User: The target is a DUF4326 domain-containing protein.

Target sequence: MTPSPNTGLNDGVLEKPRRVQLSRRKGWRMPENTVSVARPNRFGNPYPIGREGPLERVASDAEGAVGFFRAMMGDPELRAEAGYPDLEIIARELRGKNLACWCRLGDWCHADVLLELANTPKGTPHEEC

Starting antibody Fv, numbered sequentially along each chain: VH: EVQLVESGGGLIQPGGSLRLSCAASGLTLRRVDMSWVRQAPGKGLEWVSVIFASGETLYADSVKGRFTISRDNSKNTLYLQMNSLRAEDTAVYYCARLSGERDSWGQGTLVTVSS VL: DIQMTQSPSSLSASVGDRVTITCQASQDISYALNWYQQKPGKAPKLLIYDADKLQTGVPSRFSGSGSGTDFTFTISSLQPEDIATYYCQQDYNYPYTFGQGTRLEIK

Advisor: All structures and binding effects here are computed, not measured, and may be mistaken.

User: The first step combines VH p.Glu56Ala, p.Arg97Gly and p.Arg102Asn. What happens?

Advisor: VH Glu56 forms a salt bridge with target Arg39, VH Arg97 hydrogen-bonds to target Glu81's backbone, and VH Arg102 pairs with target Glu77 while touching Ala80. Predicted binding is far weaker, with no reliable pose. Losing these polar contacts probably matters, but no single substitution can be blamed.

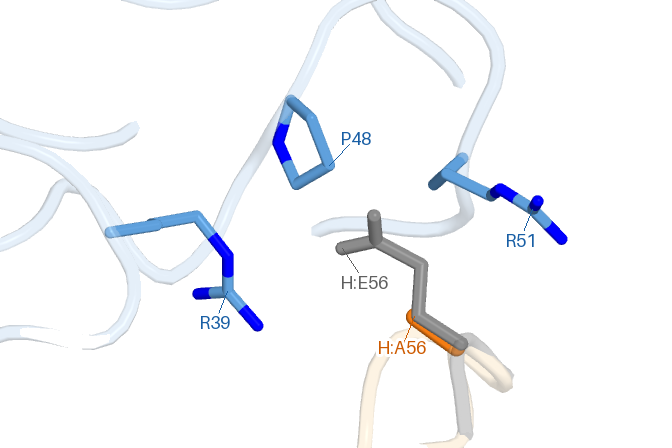
VH p.Glu56Ala, overlaid on the earlier pose, with the old side chain gray, the new orange, and target Arg39, Pro48 and Arg51 blue. Only one of the repeated predictions is pictured each time, with dashes for its possible hydrogen bonds; the description keeps to bonds found in a majority of the models.

User: What about VH p.Arg31His and p.Arg102Ser with VL p.Tyr92Arg?

Advisor: VH Arg31 rests against target Glu81, VH Arg102 contacts target Glu77 and Ala80, and VL Tyr92 shares a backbone hydrogen bond with target Arg42. The combination ranks far worse. It cannot be placed confidently, though removing positive charge near glutamates and adding it near an arginine could both hurt.

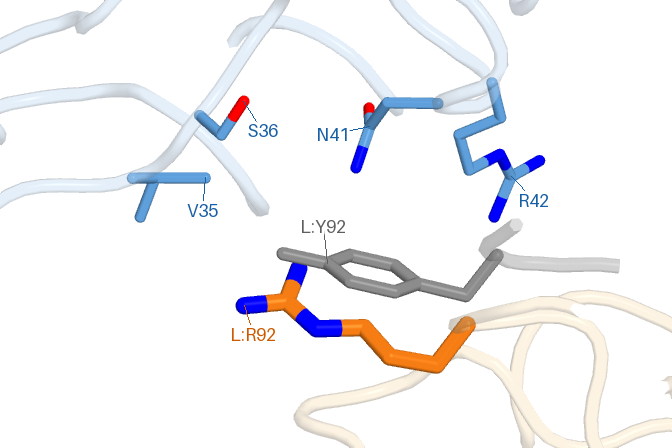
VL p.Tyr92Arg beside target Asn41 and Arg42.

User: And VH p.Phe52Arg?

Advisor: VH Phe52 lies against target Arg39. The calculation strongly disfavors the substitution and gives no dependable pose. An aromatic ring can stack against arginine, whereas another arginine would probably repel it.

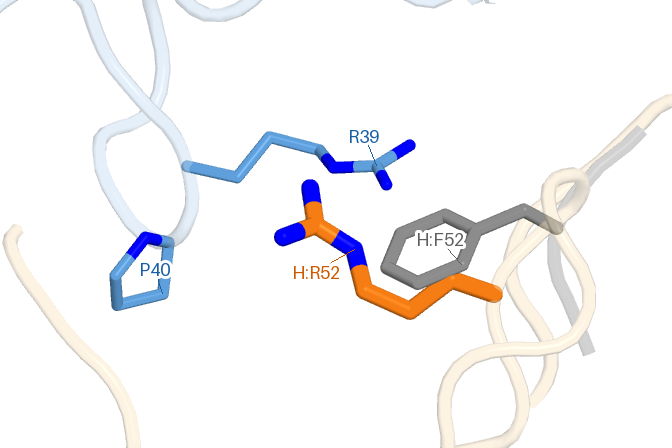
VH p.Phe52Arg with target Arg39 and Pro40.

User: How does VL p.Tyr31His fare?

Advisor: VL Tyr31 leans on target Arg92 and Glu93. Predicted binding is essentially unchanged, so the start remains the running best. Histidine keeps both contacts, suggesting that a smaller ring suffices.

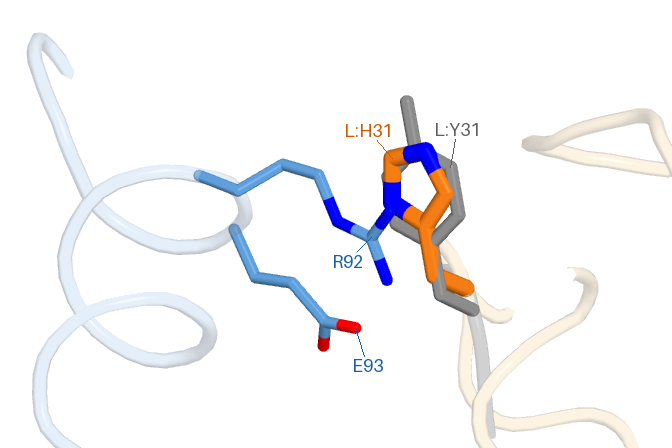
VL p.Tyr31His with target Arg92 and Glu93.

User: What does VL p.Tyr94Leu do?

Advisor: VL Tyr94 sits against target Pro40. The variant ranks about the same and is not kept. Leucine still covers the proline, and VL Tyr92 gains a backbone hydrogen bond to target Asn41. Nonpolar contact with Pro40 apparently needs no aromatic ring.

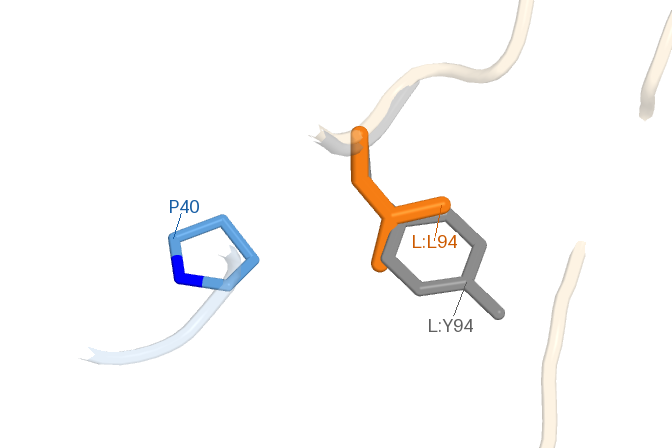
VL p.Tyr94Leu beside target Pro40.

User: And next door, VL p.Asn93Tyr?

Advisor: VL Asn93 touches target Asn41 and hydrogen-bonds to its backbone. With tyrosine, predicted binding is much weaker and the pose uncertain. The bulky ring probably cannot reproduce the small amide's close polar fit.

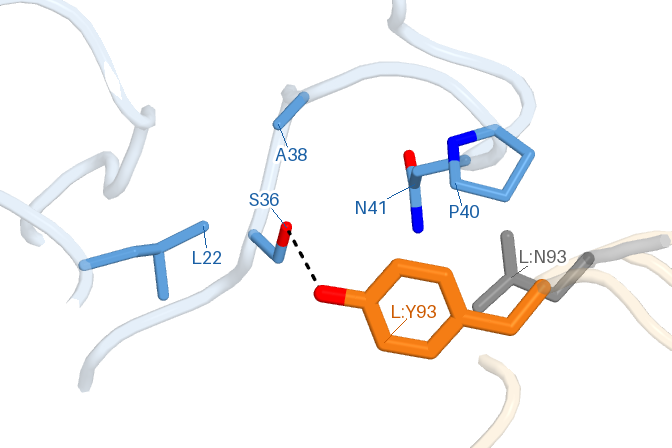
VL p.Asn93Tyr near target Ala38, Pro40 and Asn41.

User: What happens with VH p.Arg31His alone?

Advisor: This replaces the arginine lying against target Glu81. It ranks far worse, without a trustworthy pose, so this substitution could by itself account for the second step's result. Histidine is shorter and mostly neutral, and may lack the reach or charge this acidic region favors.

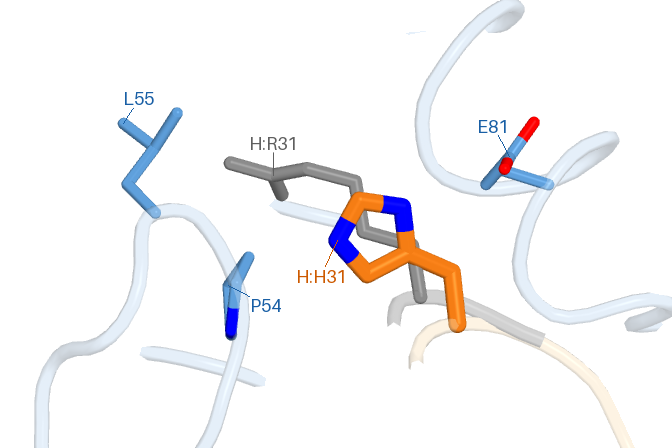
VH p.Arg31His with target Pro54, Leu55 and Glu81.

User: How about VH p.Phe52Leu and p.Ser99Asn with VL p.Asn93Ala?

Advisor: VH Phe52 contacts target Arg39, VH Ser99 only grazes target Ala80 and Gly83, and VL Asn93 bonds to target Asn41. The set is heavily disfavored by the calculation, leaving the start as the running best. No clear pose emerges. Losing the ring or the amide could be responsible, but their effects are not separated.

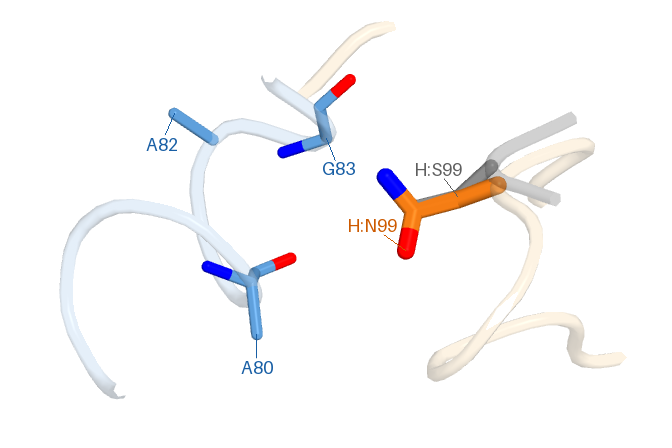
VH p.Ser99Asn near target Ala80, Ala82 and Gly83.

User: What comes of VL p.Ser30Arg, p.Tyr31His and p.Asp50Glu?

Advisor: VL Ser30 hydrogen-bonds to target Glu93, and VL Tyr31 touches target Arg92 and Glu93. VL Asp50 pairs with target Arg42, touches Ile89 and makes a backbone hydrogen bond to Arg92. Predicted binding is stronger, and all three substitutions enter the running best.

VL Arg30 forms a salt bridge with target Glu93 and bonds to the backbones of Arg92 and Glu93. VL His31 adds hydrogen bonds to that glutamate, while VL Glu50 preserves the aspartate's contacts. Elsewhere, VL residues 92 to 94 gain hydrogen bonds with target Pro40 and Asn41. Together these gains seem to outweigh the costs: VL Arg30 approaches target Lys97, VL Glu50 approaches target Glu93, both like-charge pairs, and VH Arg102 loses its bridge to target Glu77.

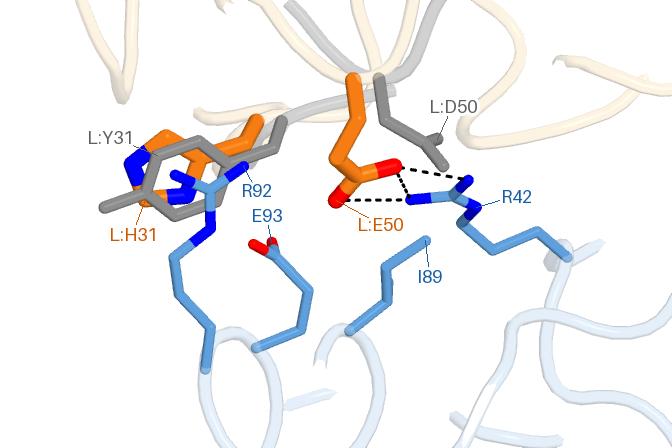
VL p.Asp50Glu and p.Tyr31His with target Arg42, Ile89, Arg92 and Glu93.

User: And VH p.Ser54Val with VL p.Arg30Ser and p.Glu50Asp?

Advisor: VH Ser54 touches target Pro48 and Arg51, while VL Arg30 and Glu50 pair with target Glu93 and Arg42, respectively. This ranks far worse than the running best and has no reliable pose. The reversions may surrender recent gains. Valine is also suspect, since it alone distinguishes this variant from the fourth step's, and it may suit the charged surroundings poorly.

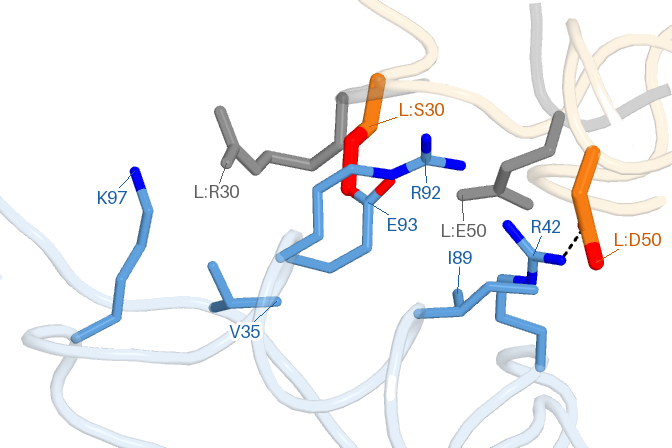
VL p.Glu50Asp and p.Arg30Ser with target Arg42, Glu93 and Lys97.

User: What about VH p.Ser54Asp?

Advisor: The same serine, beside target Pro48 and Arg51, is replaced. The calculation favors aspartate, which joins the running best. It forms salt bridges with target Arg39 and Arg51 while still touching Pro48. VH Ala53 also meets target Pro54, although VH Glu56 stops packing against target Arg51. A negative charge shared between two arginines likely explains the gain.

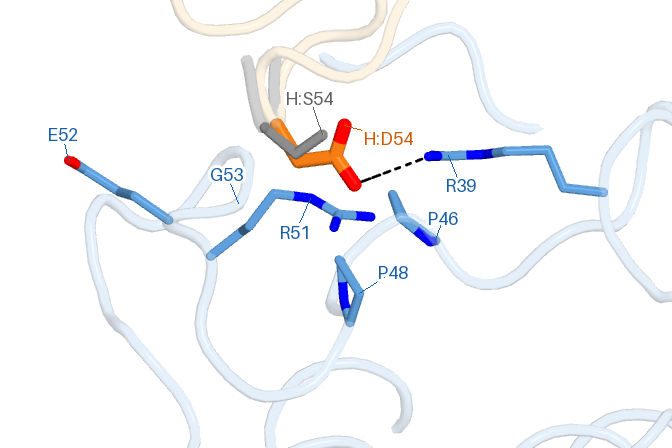
VH p.Ser54Asp with target Arg39, Pro48 and Arg51.

User: How does VH p.Arg30Phe compare?

Advisor: In the running best, VH Arg30 lies along target Glu56 and forms a salt bridge with it. Predicted binding is weaker, so arginine stays. Phenylalanine retains the packing but not the bridge, suggesting that charge matters here.

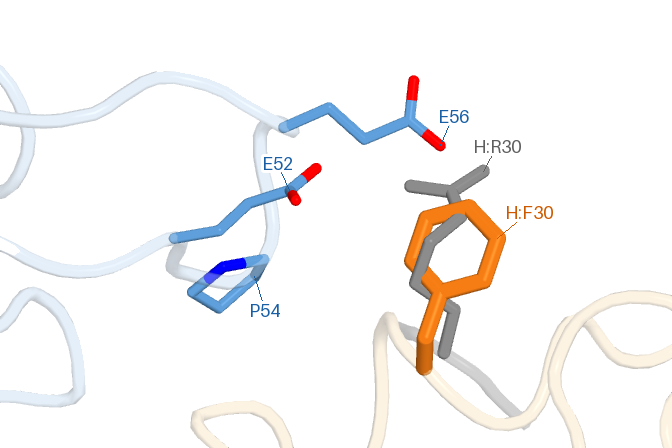
VH p.Arg30Phe near target Glu52, Pro54 and Glu56.

User: And VH p.Gly100Tyr?

Advisor: VH Gly100, in CDR-H3, has no consistent target contact. The variant ranks better and becomes the running best. Tyrosine hydrogen-bonds to target Arg42 and rests on Pro85, probably filling unused space. VL Lys53 also settles against target Glu88 and away from positively charged Arg92. VL Ala32 loses contact with target Arg42, and VH Arg97 loses a hydrogen bond to target Ala80's backbone.

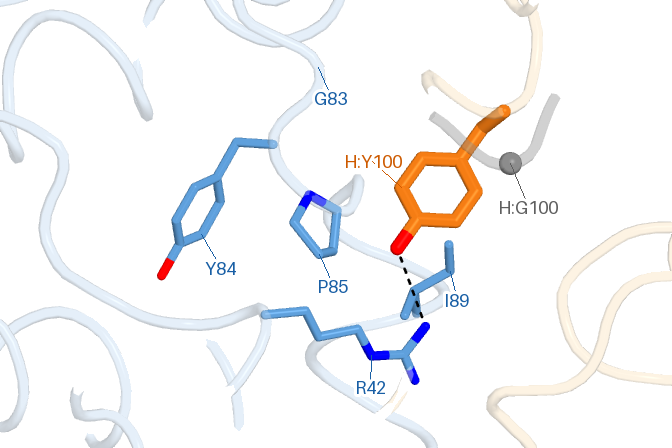
VH p.Gly100Tyr with target Arg42, Tyr84 and Pro85.

User: What does VH p.Asp54Pro do?

Advisor: VH Asp54 bridges target Arg39 and Arg51, touches Pro48 and makes a backbone hydrogen bond to Arg51. Predicted binding is far weaker, so aspartate stays. Proline touches target Pro48 and Arg51 but loses those polar bonds. Packing also disappears between VH Ala53 and target Pro54, and between VL Lys53 and target Glu88. Lost charge and a constrained backbone probably both contribute.

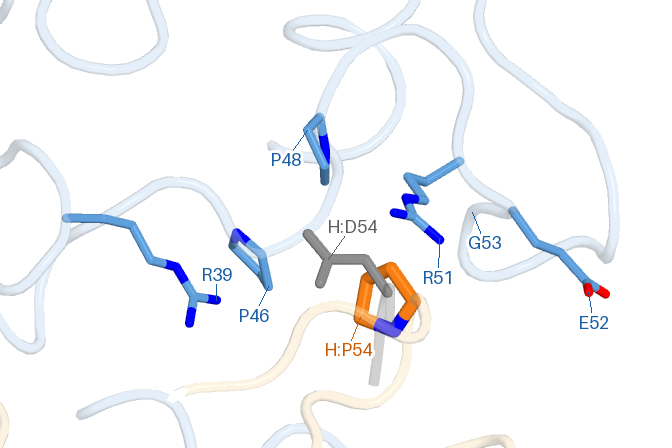
VH p.Asp54Pro with target Arg39, Pro48 and Arg51.

User: Which design is best overall?

Advisor: It carries VH p.Ser54Asp and p.Gly100Tyr with VL p.Ser30Arg, p.Tyr31His and p.Asp50Glu. It ranks far better than the start, with a confidently predicted interface.

Its sequence: VH: EVQLVESGGGLIQPGGSLRLSCAASGLTLRRVDMSWVRQAPGKGLEWVSVIFADGETLYADSVKGRFTISRDNSKNTLYLQMNSLRAEDTAVYYCARLSYERDSWGQGTLVTVSS VL: DIQMTQSPSSLSASVGDRVTITCQASQDIRHALNWYQQKPGKAPKLLIYEADKLQTGVPSRFSGSGSGTDFTFTISSLQPEDIATYYCQQDYNYPYTFGQGTRLEIK

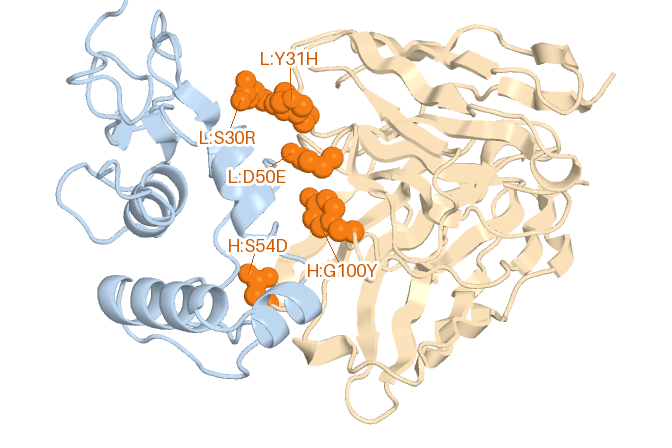
The whole final complex, with the target pale blue, the binder pale orange and side chains changed from the start as orange spheres.

User: What does this target want from a binder?

Advisor: The predictions favor matching charge patch by patch. Target Arg39 and Arg51 suit the acidic VH Asp54 and Glu56, with an aromatic ring at VH 52. Target Glu56, Glu77 and Glu81 suit arginines at VH 30, 31, 97 and 102, although only the first two were changed individually.

Around target Arg42, they favor VH Tyr100 and an acid at VL 50. Target Glu93 suits the hydrogen-bond donors VL Arg30 and His31, favored as a set with VL Glu50. Target Asn41 suits the small amide of VL Asn93, while target Pro40 accepts tyrosine or leucine at VL 94.

The predictions argue against arginine at VH 52, proline at VH 54, a bulky ring at VL 93, and giving up the positive charge at VH 30 or 31.